An antibody approaching this site on an HTH-type FeoC domain-containing transcriptional regulator from Alphaproteobacteria faces a mixed chemical problem. Acidic side chains, which are costly to strip of water, lie among nonpolar ones on a surface of helices and loops. The structures and outcomes described here are computational predictions for the interface, not measurements.

Target sequence: MLILELKKYIMEHPRVSLLEITKKFNLSGEQARNMLDHWVERGKLDRFKPTQICGGCKCVNDECLVLSMELYTWNKV

Starting antibody Fv: VH: EVQLQQSGAELVKPGASVKLSCTASGFTITDQLIHWVKQRPEQGLEWIGRILAKLGNIKYDPKFQGKATITADTSSNSAYLQLSSLTSEDTAVYYCSRFEPFRGLLYWGQGTLVTVSA VL: DIQMTQSPSSLSASLGGKVTITCKASQDIRNYLAWYQHKPGKGPRLLIHYASNLAPGIPSRFSGSGSGRDYSFSISNLEPEDIATYYCLQHYSGTTFGGGTKLEIK

Backbone model:
Amino acid sequence: MLILELKKYIMEHPRVSLLEITKKFNLSGEQARNMLDHWVERGKLDRFKPTQICGGCKCVNDECLVLSMELYTWNKV
Amino acid sequence: EVQLQQSGAELVKPGASVKLSCTASGFTITDQLIHWVKQRPEQGLEWIGRILAKLGNIKYDPKFQGKATITADTSSNSAYLQLSSLTSEDTAVYYCSRFEPFRGLLYWGQGTLVTVSA
Amino acid sequence: DIQMTQSPSSLSASLGGKVTITCKASQDIRNYLAWYQHKPGKGPRLLIHYASNLAPGIPSRFSGSGSGRDYSFSISNLEPEDIATYYCLQHYSGTTFGGGTKLEIK
């Protein structure tokens, strides 16, 4: 199931970006964020911003930049 | 509510400089992309550039490099557009806008008229 | 540098009618194409984003379509409030407005 694969991926990759998720699962940014919102609203998943732009990320446009700045960590407590 | 409040109209002489402001309310500009757009009555809309304030990341259209300087001040929650060496071609309305993920340039200020007249 | 060619530059149509405006990009812009309405004295208003999606609060008589380099925007059931200038905007690489289309209703 896509949702279970997504959960497993996030748990295995702390501080994963929305951009990385869209690439891994071939989702639009909006599709990915909508799936993640369920967990964020219930406190299972933390959404946060980086203190620096990703040094290895290459973005051709503003949408890509914004997606790369939206980070996630699964909340184990 | 999300709002962008721009500074008032400017009447300036050729060769001078002007600095326009765009102040956010209802959100902080720190993690936001603020864009600047020029509108001349007969020439339509032209993109000038944008800034990500938190990281100091700035991009300009090549036509505005050397003409425009975009800055931000997170303590005043404002972005700025400075125009240098003014000519009659700089007479326009200047808009600021906030980029919205998945939507593009959704929120706009009211515009600032700059008139360059001898 | 992506060039945007918007056609036509002006358009006259009747109330209740339908108009179509096109934008052609100099390269594939992957549907990173938006449509704006601009009226004197007001900031631009987002109508369509990602080529075909209606922006919040925009009536369905506005529509967009296209892909790759070729994009279209239509207004059906024209109303007097639709008198405005319309612009496309690409934001795939850099940011570029089309030349605009001034719509008049006779």

Numbering is sequential along each chain. HC and LC mark the antibody's heavy and light chains, and unprefixed residues belong to the target. Each mutant is compared with the reference, the best design so far.

## Mutant 1: HC 57

HC Asn57Thr replaces a CDR-H2 residue that has no steady hold on the target. The modelled interaction gets weaker, and the starting design remains the reference. Threonine finds no lasting partner either, so the contacts leave the loss unexplained.

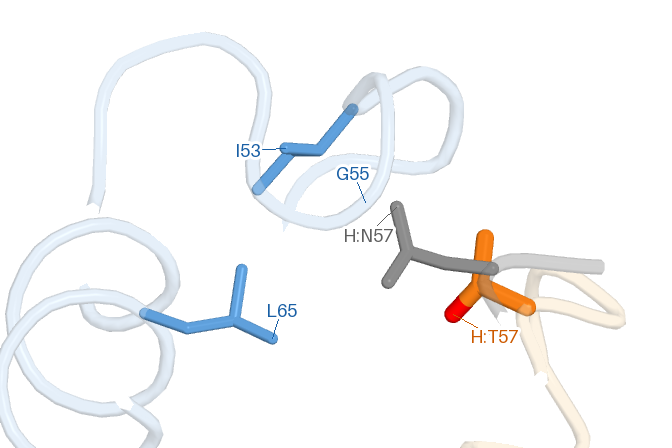
HC Asn57Thr near Ile53, Gly55 and Leu65, with the old side chain gray, the new one orange and target residues blue. Only one of the repeated predictions is pictured each time, with dashes for its possible hydrogen bonds; some don't hold up in repeat predictions, and the text doesn't count them.

## Mutant 2: LC 95

LC Thr95Asn alters a CDR-L3 residue that also lacks a steady target contact. The swap is predicted to be helpful and enters the reference. Asparagine makes no consistent contact of its own, so any benefit is presumably indirect.

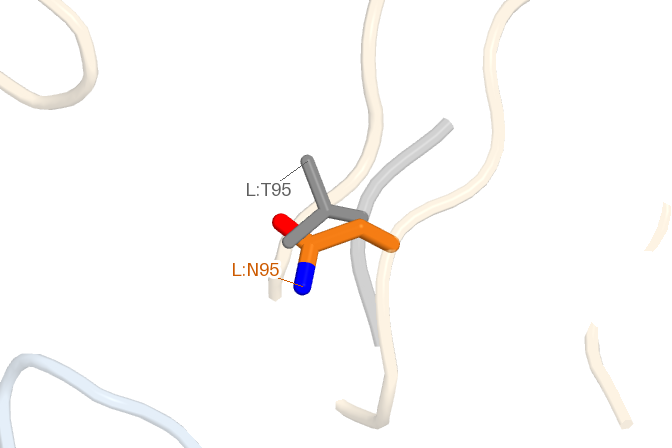
LC Thr95Asn, with no target residue close enough to be drawn.

## Mutant 3: HC 57 and 99

HC Asn57Met/Phe99Tyr changes the asparagine, which in this reference rests on Ile53, and a CDR-H3 ring lying against Asp62, Glu63 and Val66. The modelled interface is about as good as before, and neither swap is kept. Methionine reaches both Ile53 and Leu65. Tyrosine retains Asp62 and Val66 and hydrogen-bonds to the Glu63 backbone, but HC Phe102 loses its backbone bond to Glu63. Gains and losses may cancel.

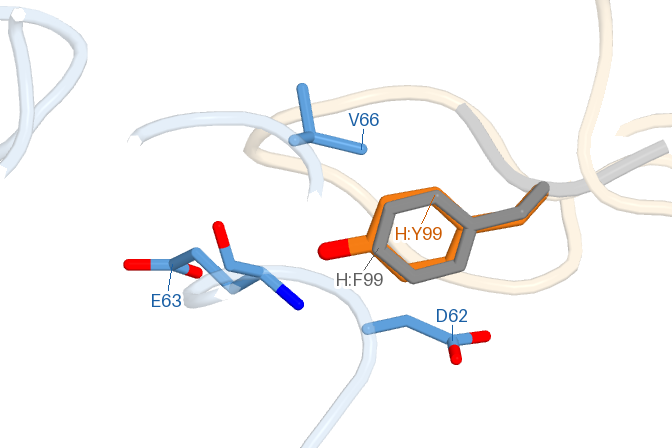
HC Phe99Tyr beside Asp62, Glu63 and Val66.

## Mutant 4: LC 92

LC Tyr92His concerns a CDR-L3 residue whose backbone hydrogen-bonds to Asn61. The swap is predicted to be harmless but no real gain, so the reference stands. Histidine preserves the bond, as is plausible for a contact made by the main chain.

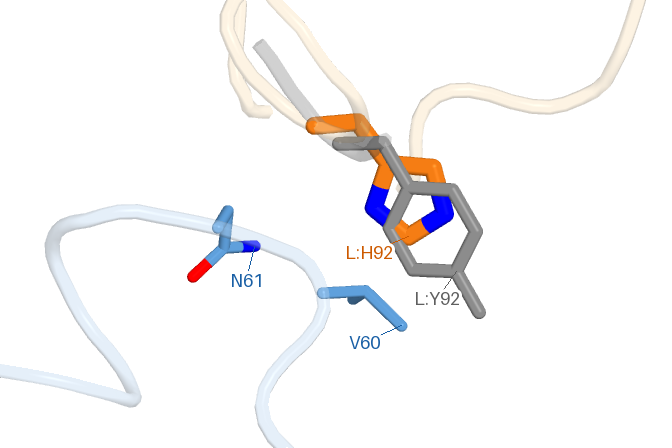
LC Tyr92His beside Val60 and Asn61.

## Mutant 5: HC 50

HC Arg50Tyr replaces the CDR-H2 arginine that forms a salt bridge with Asp62. The mutant is expected to be a much weaker binder and is dropped. The model cannot place it reliably on the target. A neutral phenol probably cannot compensate the carboxylate as a positive guanidinium group does.

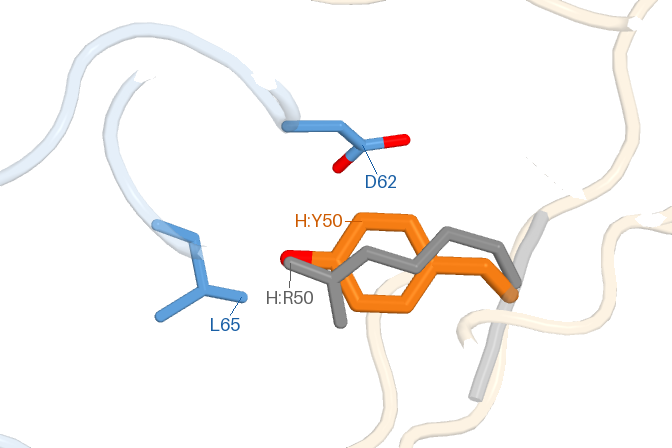
HC Arg50Tyr laid onto the earlier pose, with Asp62 and Leu65.

## Mutant 6: HC 31 and 101

In HC Asp31Met/Pro101Val, the original CDR-H1 aspartate lies against Lys49 and the CDR-H3 proline against Val66. The modelled interface improves, and both swaps are carried forward. The new residues keep the same partners, while LC Tyr32 gains a hydrogen bond to Glu63 and HC Phe102 loses its backbone bond there. Methionine may suit the hydrocarbon stem of Lys49, and valine may let the loop settle differently, but their contributions cannot be separated.

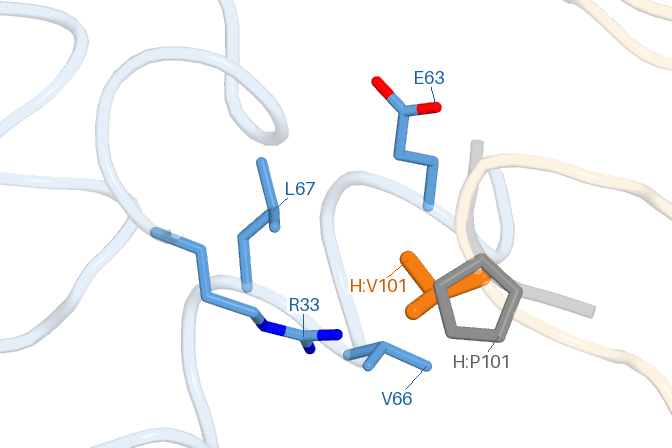
HC Pro101Val among Arg33, Glu63, Val66 and Leu67.

## Mutant 7: HC 50 and 57

HC Arg50Asn/Asn57Asp changes the residues that pair with Asp62 and touch Ile53, respectively. It underperforms badly in silico and is set aside. No dependable binding arrangement emerges. Removing a positive charge and adding a negative one near Asp62 is probably unfavorable, though this pair cannot apportion the damage.

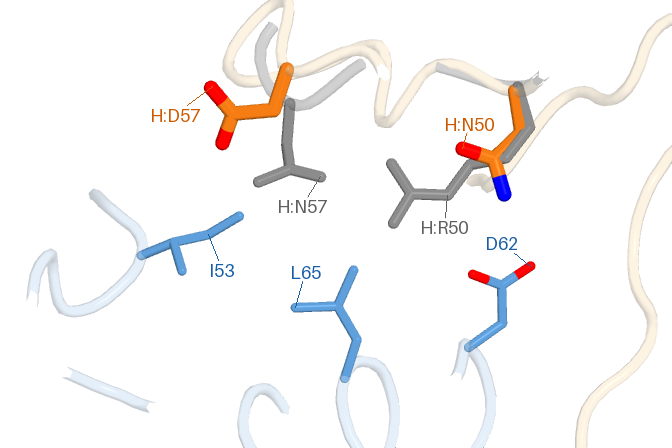
HC Arg50Asn/Asn57Asp laid onto the earlier pose, with Ile53, Asp62 and Leu65.

## Mutant 8: HC 55 and LC 92

HC Leu55Phe/LC Tyr92Ser changes a CDR-H2 leucine resting on Gln52 and Ile53, and the tyrosine that now touches Val60 while its backbone bonds to Asn61. The modelled interaction gets stronger, making this the new reference. Phenylalanine spreads over Thr51 as well as Gln52 and Ile53. Serine gives up Val60 but keeps the backbone bond. Broader coverage of the target loop is a plausible reason, although neither swap is tested alone.

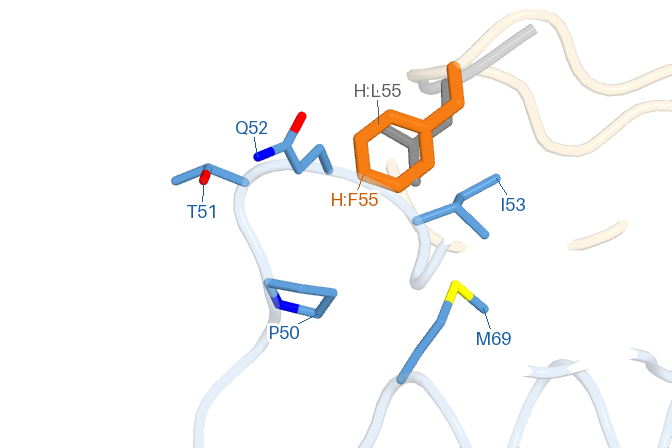
HC Leu55Phe beside Pro50, Thr51, Gln52, Ile53 and Met69.

## Mutant 9: HC 102

HC Phe102Arg replaces a CDR-H3 ring nestled among Gly29, Glu30, Arg33, Glu63 and Leu67. The modelled interface deteriorates sharply, and the reference is unchanged. Arginine makes only a backbone hydrogen bond to Glu63, and LC Tyr32 loses its bond to that glutamate. Despite its acidic residues, the pocket seems to reward contact with their carbon stems more than an opposite charge.

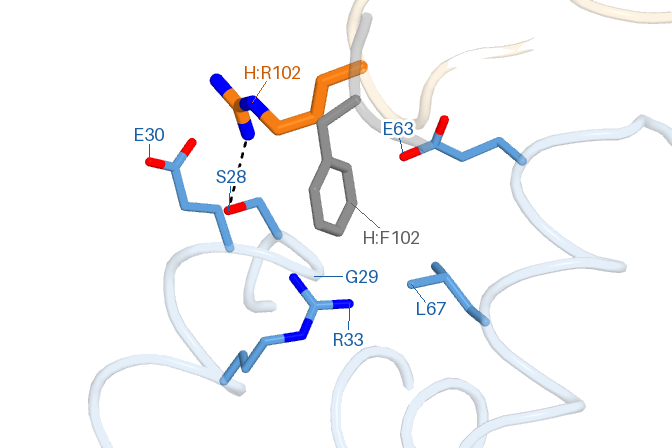
HC Phe102Arg among Gly29, Glu30, Arg33, Glu63 and Leu67.

## Mutant 10: HC 50

HC Arg50Asn, now on its own, exchanges the salt-bridge partner of Asp62 for a short amide. The swap is predicted to be very harmful and is not kept. The antibody shifts, and asparagine hydrogen-bonds to Gln31 instead. HC Asn57 leaves Ile53, and LC Tyr32 leaves Glu63. The salt bridge therefore appears to help fix the orientation of the antibody.

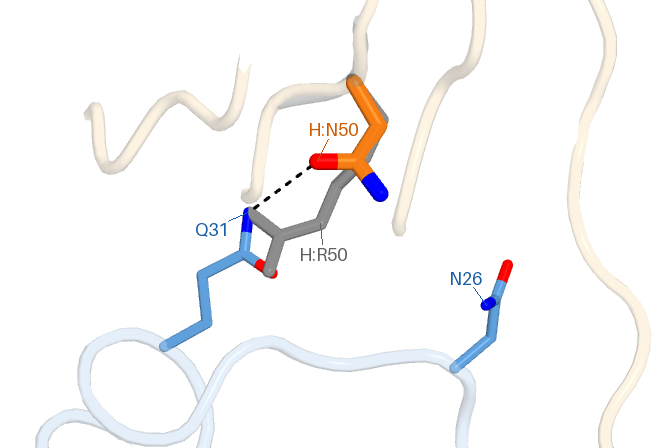
HC Arg50Asn with Asn26 and Gln31, the old binder laid onto the new pose.

## Mutant 11: HC 102

HC Phe102Ser puts a small polar residue in place of the ring between Gly29, Glu30, Arg33, Glu63 and Leu67. The modelled interaction gets far weaker, so phenylalanine stays. Serine hydrogen-bonds to Glu63 and the Glu30 backbone. HC Leu33 picks up Val66 and HC Val101 picks up Arg33, while LC Tyr32 loses its Glu63 bond. The added contacts apparently cannot repay the loss of the ring's close fit.

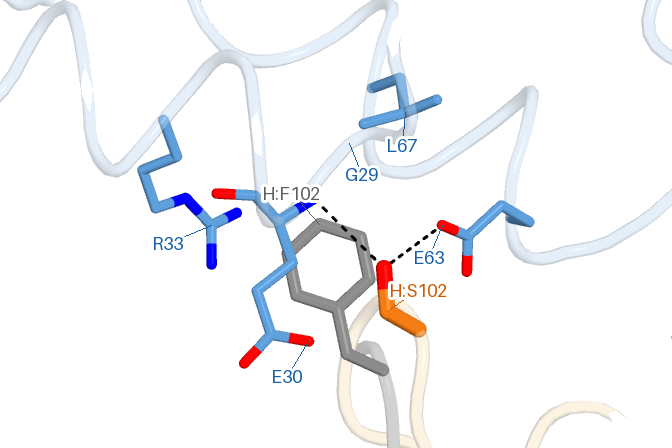
HC Phe102Ser with Gly29, Glu30, Arg33, Glu63 and Leu67.

## Mutant 12: HC 102

HC Phe102Tyr adds just a hydroxyl to the ring in that same pocket. This mutant is expected to be a far weaker binder and is discarded. Tyrosine hydrogen-bonds to the Gly29 backbone and keeps most of the packing, but loses Arg33. The bond from LC Tyr32 to Glu63 disappears, as with arginine and serine. The pocket probably demands a precise nonpolar shape, which aromaticity alone does not supply.

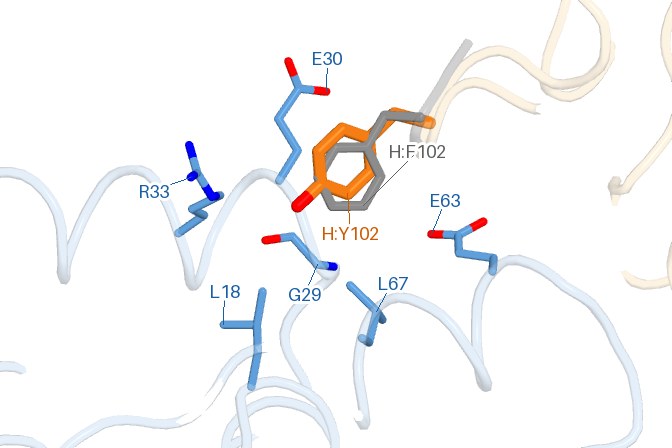
HC Phe102Tyr among Leu18, Gly29, Glu30, Arg33, Glu63 and Leu67.

## Mutant 13: HC 54 and 101

HC Lys54Ile/Val101Ile alters a CDR-H2 lysine that only grazes Pro50 and the valine resting on Val66. The pair underperforms in silico and is not adopted. HC Ile54 has no steady partner, whereas HC Ile101 touches Glu63 as well as Val66. Crowding near the glutamate or loss of lysine's charge could be responsible, but the contacts do not decide.

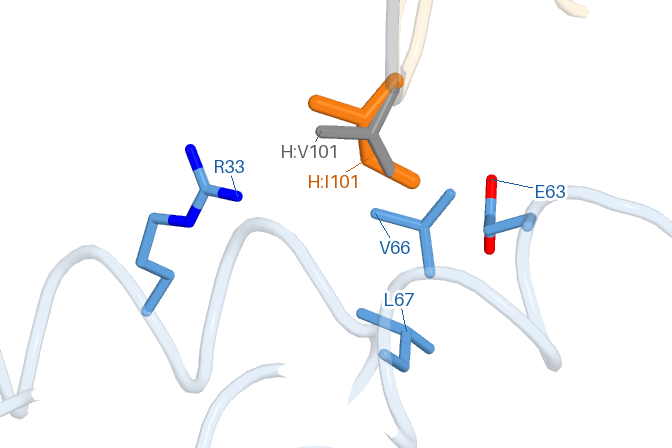
HC Val101Ile among Arg33, Glu63, Val66 and Leu67.

## Mutant 14: HC 33 and LC 92

HC Leu33His/LC Ser92Met changes a CDR-H1 leucine lying against Asp62 and the serine whose backbone bonds to Asn61. The modelled interface deteriorates greatly, and the reference holds. The complex has no trustworthy geometry to inspect. Since LC 92 accommodates tyrosine, histidine and serine, suspicion falls on the swap beside Asp62, without proof.

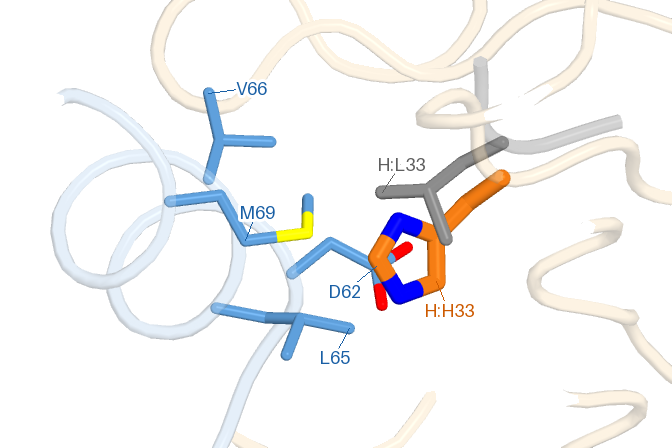
HC Leu33His laid onto the earlier pose, with Asp62, Leu65, Val66 and Met69.

## Mutant 15: HC 50 and LC 91

HC Arg50Tyr/LC His91Tyr replaces the arginine paired with Asp62 and a CDR-L3 histidine that just brushes Asn61. The combination is predicted to be highly harmful and is left behind. HC Tyr50 leans on Leu65, LC Tyr91 remains marginal to Asn61, and HC Asn57 loses Ile53. The missing salt bridge is the likely cause, since HC Arg50Tyr alone also fares very poorly.

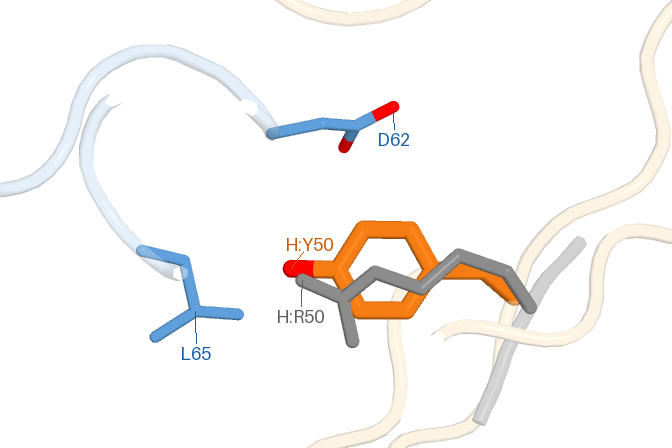
HC Arg50Tyr beside Asp62 and Leu65.

## Mutant 16: HC 33 and 50

HC Leu33Val/Arg50Ala shortens two side chains that meet Asp62, one by packing and one by charge. The modelled interaction gets much weaker, and neither swap is retained. The antibody's placement becomes uncertain. This fits the other replacements of HC Arg50, so the effect of valine itself is unknown.

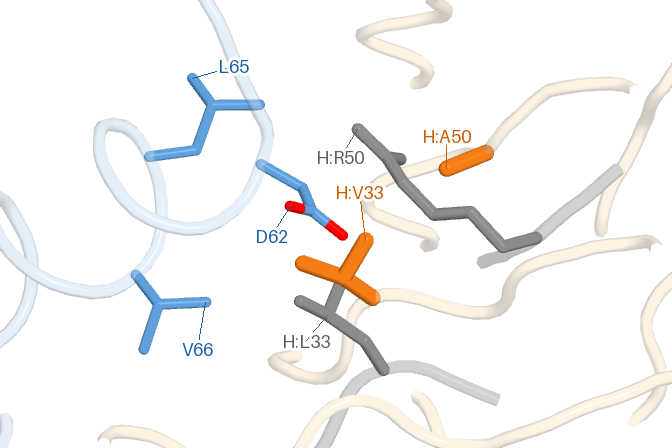
HC Leu33Val/Arg50Ala with Asp62, Leu65 and Val66.

## What the target asks of a binder

The best design is mutant 8, which carries HC Asp31Met/Leu55Phe/Pro101Val and LC Tyr92Ser/Thr95Asn. It far outperforms the starting antibody in silico, though its predicted interface is only moderately certain.

Final sequence: VH: EVQLQQSGAELVKPGASVKLSCTASGFTITMQLIHWVKQRPEQGLEWIGRILAKFGNIKYDPKFQGKATITADTSSNSAYLQLSSLTSEDTAVYYCSRFEVFRGLLYWGQGTLVTVSA VL: DIQMTQSPSSLSASLGGKVTITCKASQDIRNYLAWYQHKPGKGPRLLIHYASNLAPGIPSRFSGSGSGRDYSFSISNLEPEDIATYYCLQHSSGNTFGGGTKLEIK

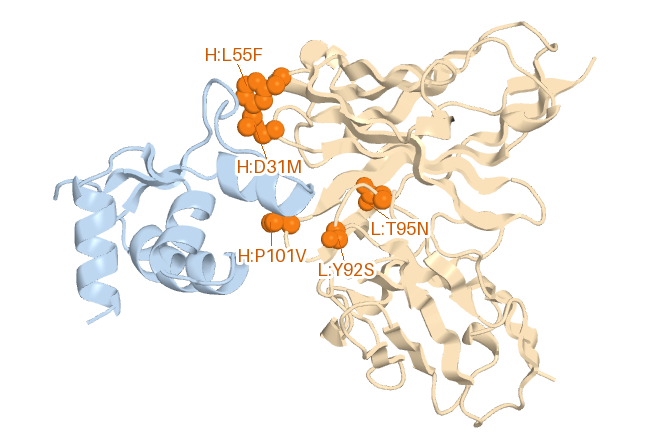
The final complex, with the target pale blue, the binder pale orange and side chains that differ from the start as orange spheres.

The predictions favor two anchors above all. One is arginine at HC 50, neutralizing Asp62 with HC Leu33 and the hydrogen-bonding HC His35 alongside. The other is phenylalanine at HC 102, filling the pocket of Gly29, Glu30, Arg33, Glu63 and Leu67.

Around these, the favored design presents nonpolar side chains: HC Met31 at Lys49 and Met69, HC Leu52 at Ile53 and Met69, HC Phe55 over Thr51 to Ile53, and HC Phe99 and Val101 at Val66. The preferences at HC 31, 55 and 101 rest on paired swaps. HC Arg103 pairs with Glu30, LC Tyr32 hydrogen-bonds to Glu63, and LC 92 holds Asn61 through its backbone, for which serine suffices.

The predictions argue against removing the positive charge facing Asp62 or putting a polar or charged group at HC 102. They also discourage adding hydrogen bonds at the expense of a close nonpolar fit.